Our target is the Fe-S metabolism associated domain-containing protein from Pasteurellaceae.

Target sequence: MTFTEIQQLFVQAQTWEQRYRQLILLAKQLEKPDDETLANTPLIEGCESRLWFKLDGDRCIAYSDARILNGILFIIKTVLSETPTTQRSSLKITPLLQQLKIDQRLSETRLNGLKKIEQLIQNA

Starting minibinder: QRPLTNDEKIEESILTLIGFFKKNGYLSEAIKFYKENRAGKTKAKFRDEFFDYGMALYVKVTKKLEQ

The predicted pose of the binder on its target:
């Protein structure tokens, strides 16, 4: 699935309920890492939900016990897969969420967790 | 219009979710979830769980209508 296809899904969602419904549907497409991988992946601090993220070259581990976050992680992984390594330093998650109109119903702790993921991507 | 505190934003979000549940006919489910899950959690943690529950339920119900 491409980011352009994801954008079309969110353009068609006319209400905030429909946009967050799309996140739950996308969350089902995020591959869950095995238990050993998750046990060896550090959690992002400061998020109320468990949020695993690690980026090591082209290897990206991203998962959460929160379905809404898994939908957002799927979008982030899609964008990251379409982003050359030399352009990672300019990747910004908050503008991405604003473009899709899915930022205003996220809690502050979730937004803080996603900001830490942004920093990890930009420093990778 | 003054900015909402973080606590007031969380409370507003919970009220919005209750309205969403009522509008979609899930008020009984929302009340049960609240009773079973509110105690022992911060308002912030409960709000996030309540929100995710509501959206997952919304997906389940709206997928049945598509069939």

All structures and outcomes here were computed, and none was measured in an experiment.

## Trial 1: N6S and F51E

We began with N6S in the binder's first helix and F51E in its third. N6 had only grazed the target's E108, while F51 had nestled against target residues W16, Y20, I68 and R105. Relative to the starting design, our first baseline, the pair made the predicted interaction weaker.

S6 hydrogen-bonded to E108, and E51 kept Y20 and formed a salt bridge with the target's R110. Putting a charge in a largely hydrophobic patch probably cost more than these bonds returned, though neither mutation was tested alone.

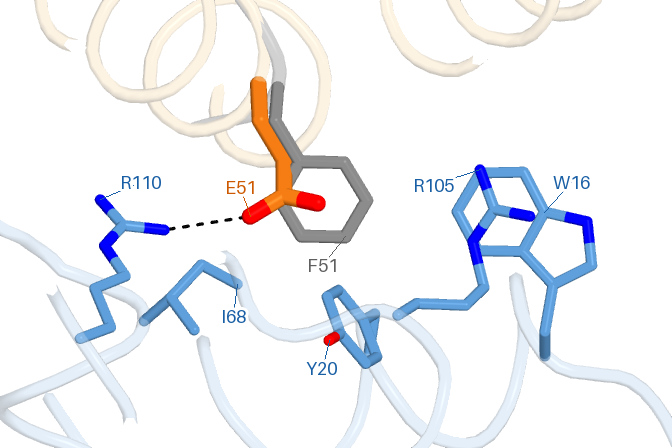
F51E, with the old side chain gray, the new one orange, and target residues W16, Y20, I68, R105 and R110 blue. These views use one predicted model apiece and draw its polar contacts as dashes; only those that persist from model to model count as bonds in the text.

## Trial 2: T16V

Next came T16V, at a first-helix threonine that had brushed the target's R105. The computed verdict was neutral for binding. Valine, with a methyl in place of the hydroxyl, leaned on the target's W16, but that contact apparently added little.

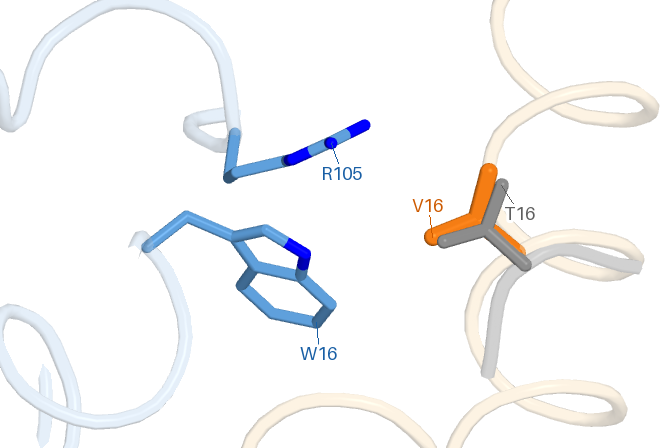
T16V beside target residues W16 and R105.

## Trial 3: M55V

Consider M55V, in the third helix, where methionine had lain against the target's W16, Y20, I24 and I68. Relative to the baseline, predicted affinity was lowered.

Valine no longer reached W16, while the binder's F51 lost I68 and its V59 lost the target's L25. A short, branched side chain seemed unable to fill this space.

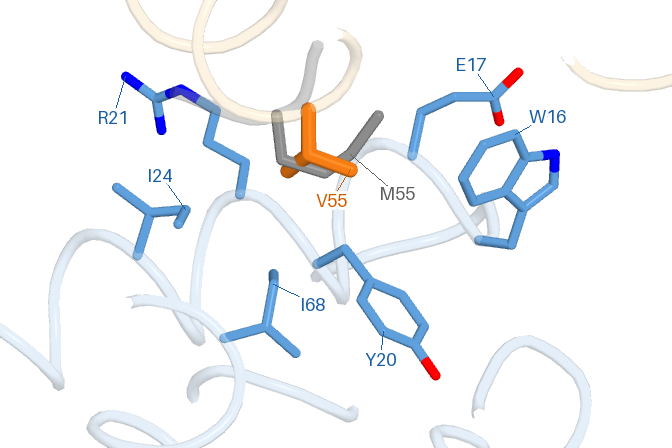
M55V among target residues W16, Y20, I24 and I68.

## Trial 4: K45Q and D52V

K45Q and D52V both fell in the third helix. K45 had scarcely met the target's E48, whereas D52 had rested on the target's I68 and formed a salt bridge with its R110. In this binder, the pair sharply reduced predicted binding.

No reliable bound arrangement emerged. Losing the salt bridge was a plausible cause, but we could not separate that from losing the lysine.

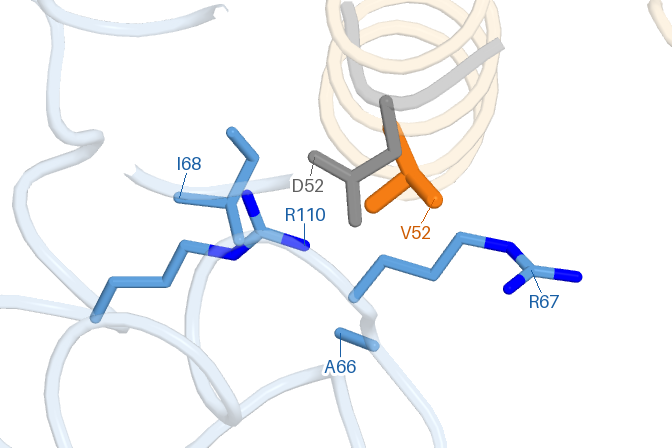
D52V, laid onto the baseline's pose, with target residues A66, R67, I68 and R110.

## Trial 5: K45Y and V59K

K45Y replaced that same lysine near the target's E48, and V59K replaced a valine seated against the target's R21, I24 and L25. According to the prediction, the binder became far worse at holding the target.

Again, it could not be placed with confidence. A lysine would probably sit badly between hydrophobic side chains and an arginine, although K45 changed in both this trial and the previous one and may have mattered too.

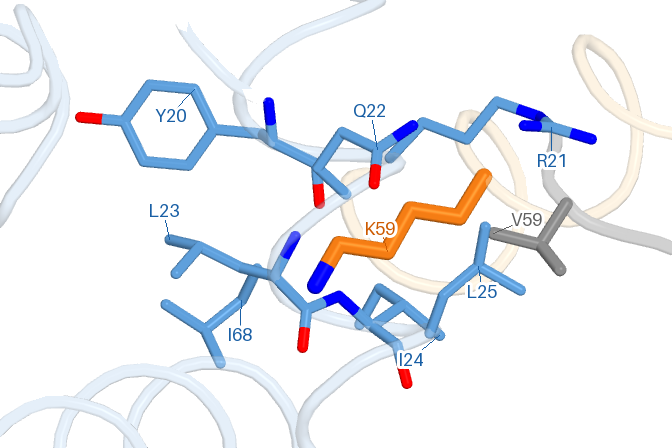
V59K, laid onto the baseline's pose, with target residues including R21, I24 and L25.

## Trial 6: T16D

T16D returned to the threonine at the fringe of the target's R105. With this mutation, the binder's affinity was expected to hold steady. The aspartate found no lasting partner, and the binder's V59 slipped off the target's L25. With valine also tolerated, position 16 seemed to contribute little.

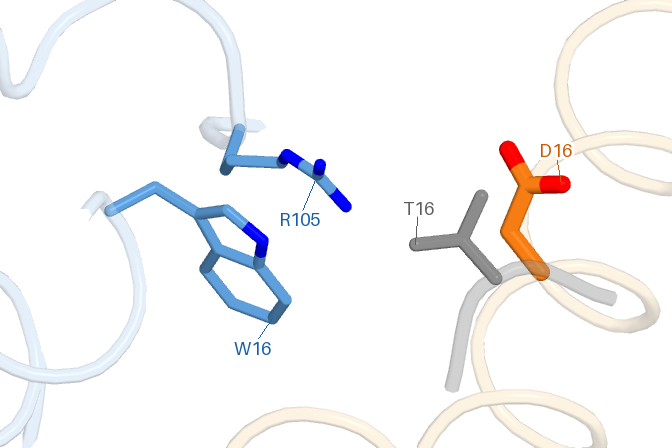
T16D near target residues W16 and R105.

## Trial 7: M55W

M55W put tryptophan where methionine had touched the target's W16, Y20, I24 and I68. Relative to the baseline, still the starting design, it made the predicted interaction much stronger, and it was carried forward.

Tryptophan kept those partners and added the target's E17. The first helix changed its grip too: binder N6 met the target's Q104 and hydrogen-bonded to the backbone of its D103 and L106, while binder F20 and K23 let go of the target's W16 and E17 region. The gain may therefore have come from reseating the binder as much as from the larger side chain.

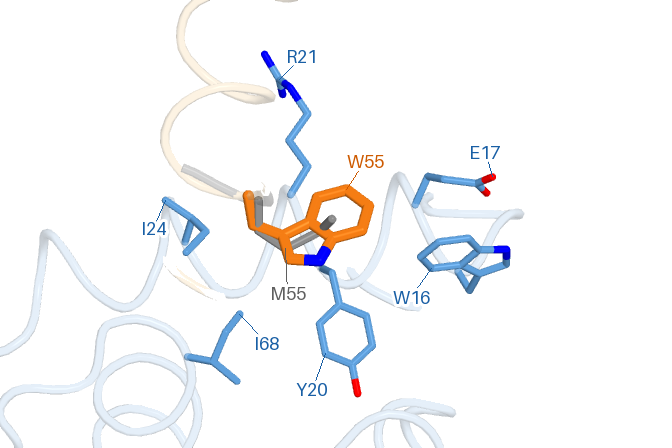
M55W among target residues W16, E17, Y20, I24 and I68.

## Trial 8: S13A

S13A trimmed a first-helix serine that had touched the target's W16 and hydrogen-bonded to its R105. The prediction judged it destabilizing for binding.

Alanine retained W16 but could not make the hydrogen bond, and among other shifts the binder's W55 lost the target's I68. The hydroxyl may have helped to steady this particular baseline.

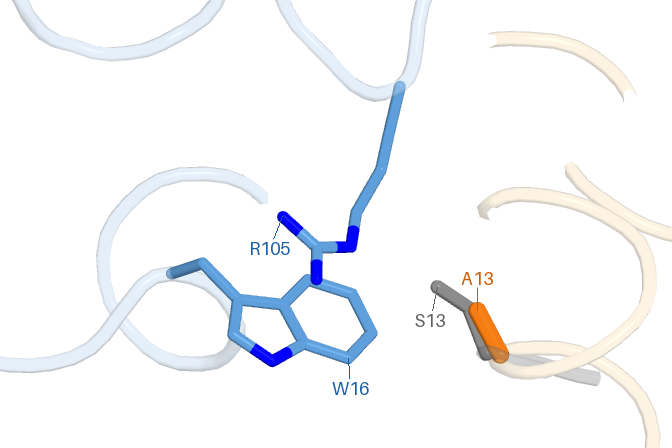
S13A with target residues W16 and R105.

## Trial 9: K9N and Y53F

Now consider K9N with Y53F. In the first helix, K9 had lain against the target's Q104 and hydrogen-bonded to it; in the third, Y53 had only skimmed the target's R67. Predicted affinity was raised, and both mutations joined M55W in the baseline.

N9 bonded to the backbone of Q104 and rested on the target's R105, which gained a salt bridge with the binder's E12. F53 remained marginal. The contacts pointed toward position 9, but neither mutation could claim the credit alone.

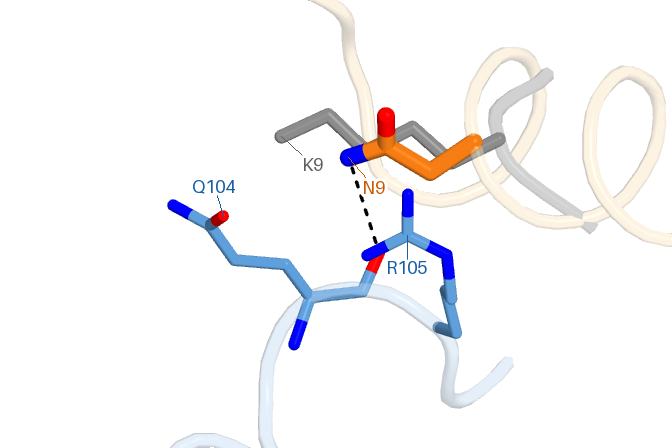
K9N beside target residues Q104 and R105.

## Trial 10: W55M

W55M restored methionine where tryptophan had covered the target's W16, E17, Y20, I24 and I68. In this binder, the reversal boosted predicted binding, leaving a new baseline with just K9N and Y53F.

Methionine now met the target's Y20, R21 and I24, while the binder's L17 and F51 took up W16. The salt bridge from binder E12 disappeared, but the backbone bonds made by N6 persisted. Perhaps, once the first helix was seated this way, a flexible side chain fitted better than a bulky ring. The preferred residue evidently depended on the rest of the binder.

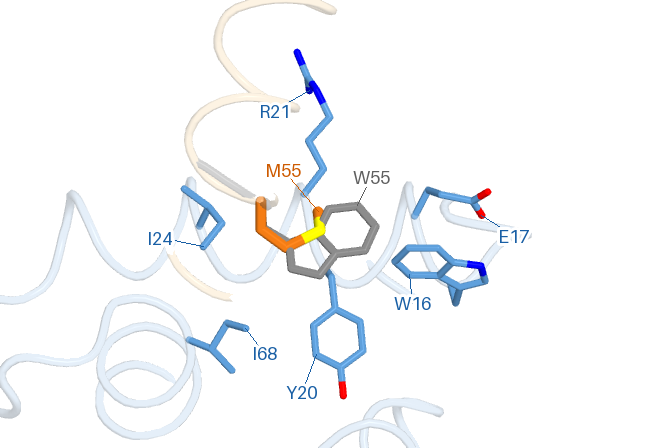
W55M among target residues W16, Y20, R21, I24 and I68.

## Trial 11: A56V

A56V enlarged a third-helix alanine that had sat against the target's R67. According to the prediction, the binder was no better or worse at holding the target. Valine kept R67 and reached the target's I24, perhaps adding little because the binder's M55 and V59 already covered it.

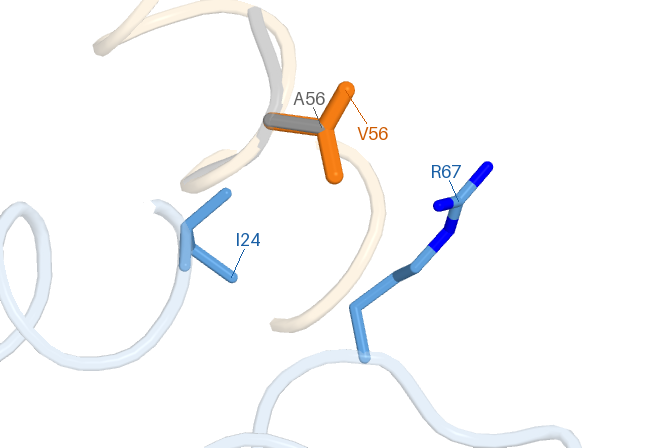
A56V with target residues I24 and R67.

## Trial 12: F53D

F53D placed an acid where phenylalanine had made glancing contact with the target's R67. With the binder carrying it, affinity was expected to fall.

Yet D53 formed a salt bridge with R67, and the binder's D52 bonded to that arginine's backbone. Binder K45 did lose a hydrogen bond to the backbone of target E48, but the contacts did not clearly explain the decline.

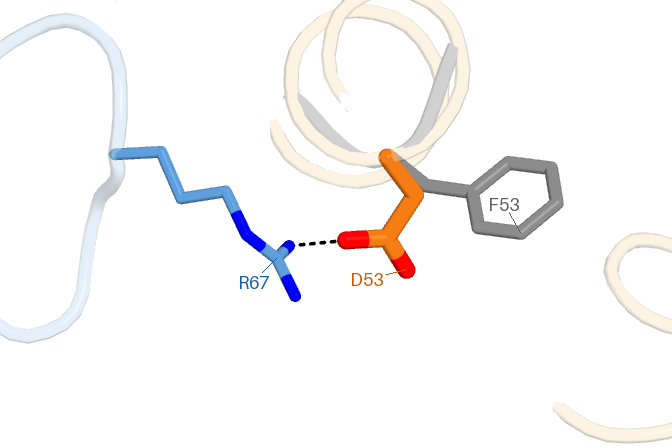
F53D beside target residue R67.

## Trial 13: K63E

K63E reversed the charge of a third-helix lysine lying close to the target's similarly charged K28. Relative to the baseline, it made the modelled interaction neither stronger nor weaker. Glutamate only brushed the target's R21 and L25, and the repulsion it removed had probably been mild.

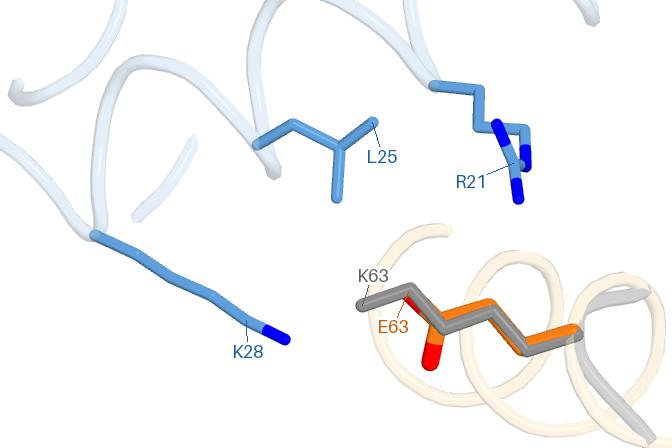
K63E near target residues R21, L25 and K28.

## Trial 14: I10Y

I10Y replaced a first-helix isoleucine tucked against the target's R105, L106 and S107. The computed verdict was strongly destabilizing for binding.

Tyrosine kept R105 and S107 but lost L106, and the binder's F51 came away from R105. New contacts elsewhere did not compensate. The ring was probably too large to fit where isoleucine had.

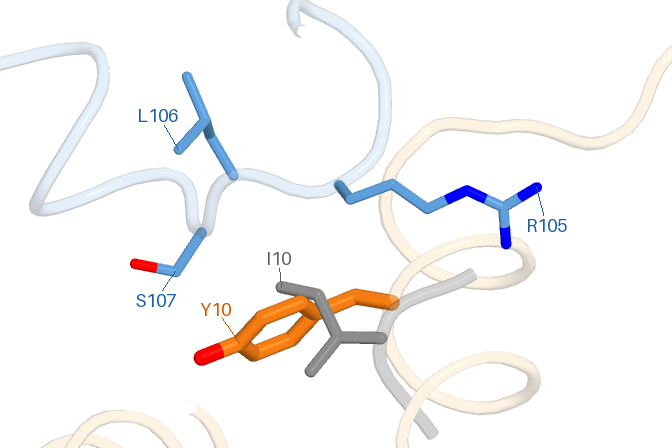
I10Y against target residues R105, L106 and S107.

## Trial 15: N9S

Take N9S, which shortened the asparagine that had bonded to the backbone of target Q104 and leaned on R105. Predicted affinity was neither raised nor lowered. Serine hardly reached either residue, suggesting that asparagine's specific contacts were dispensable and might not explain the gain in trial 9.

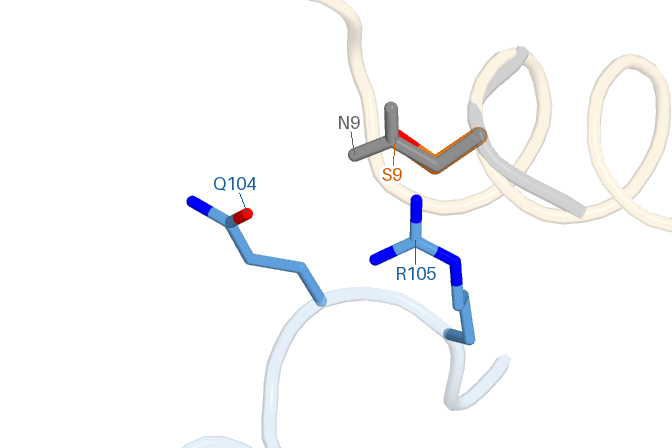
N9S beside target residues Q104 and R105.

## Trial 16: S13A

S13A came up again on the newer baseline, where serine still touched the target's W16 and hydrogen-bonded to its R105. In this binder, it did not appreciably alter predicted binding.

Alanine again kept W16 and gave up the hydrogen bond. That loss apparently mattered less here than in trial 8, though the contacts did not reveal why.

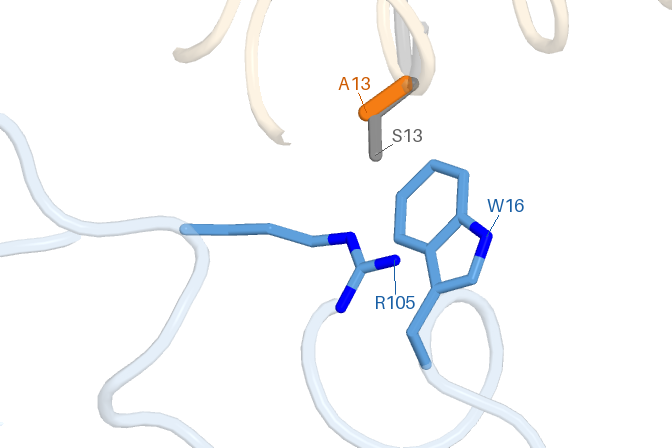
S13A next to target residues W16 and R105.

## Trial 17: N6F and F51N

N6F replaced the asparagine that had touched the target's Q104 and bonded to its backbone at D103 and L106. F51N removed the ring lying against target W16, Y20, I68 and R105. According to the prediction, the pair left the binder far worse at holding the target.

F6 rested on the target's E108 instead, and N51 scarcely reached I68. Backbone bonding and aromatic packing vanished together, so either or both could have been responsible.

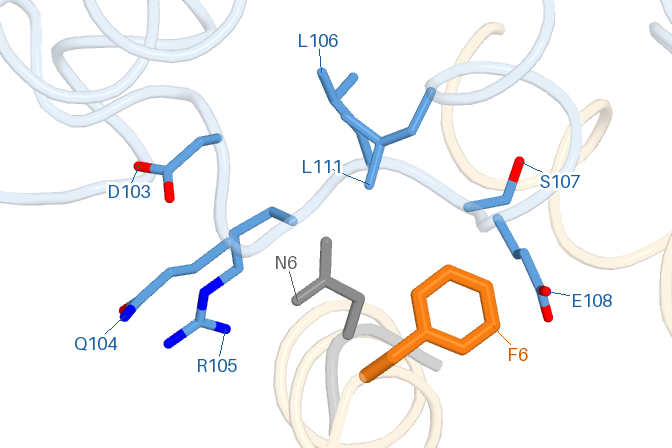
N6F with target residues including D103, Q104, L106 and E108.

## What this target wants

The best design was the baseline from trial 10, which differed from the start only by K9N and Y53F yet was predicted to bind far better, with a confidently modelled interface.

Final sequence: QRPLTNDENIEESILTLIGFFKKNGYLSEAIKFYKENRAGKTKAKFRDEFFDFGMALYVKVTKKLEQ

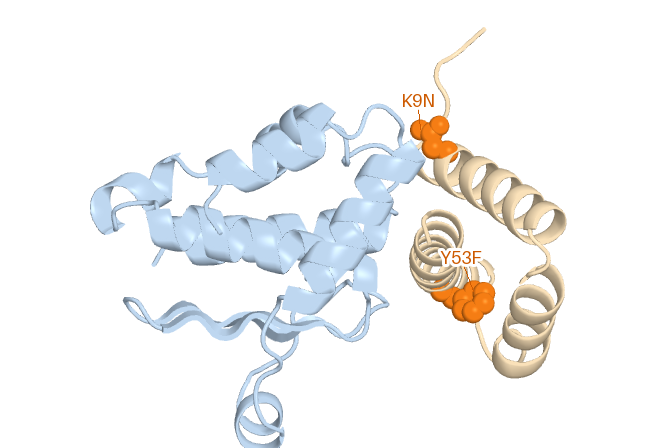
The final complex, with the target pale blue, the binder pale orange, and the side chains changed by K9N and Y53F as orange spheres.

Along the binder's third helix, the predictions favored a hydrophobic face against the target's W16, Y20, I24 and I68. That meant methionine or tryptophan at 55, depending on context, and probably an aromatic F51 and a nonpolar V59. Acids flanked this face, with binder D48 and D52 pairing with target R110, and binder E66 with target R21. The evidence for positions 51, 52 and 59 came from double mutations, and 48 and 66 were never varied.

Along the first helix, the predictions favored a close fit to the target's loop from D103 to S107, with aliphatic I10 and, probably, N6 bonding to the backbone. A small polar residue sufficed at 9, and serine was the safer choice at 13. Binder positions 16, 56 and 63 tolerated the mutations tried, without benefit.

The predictions argued against tyrosine at 10, valine at 55 and aspartate at 53, and more tentatively against polar residues at 51, lysine at 59, or giving up N6, K45 or D52. Above all, they favored keeping both helices well seated, since an extra contact or salt bridge was no guarantee of a better design.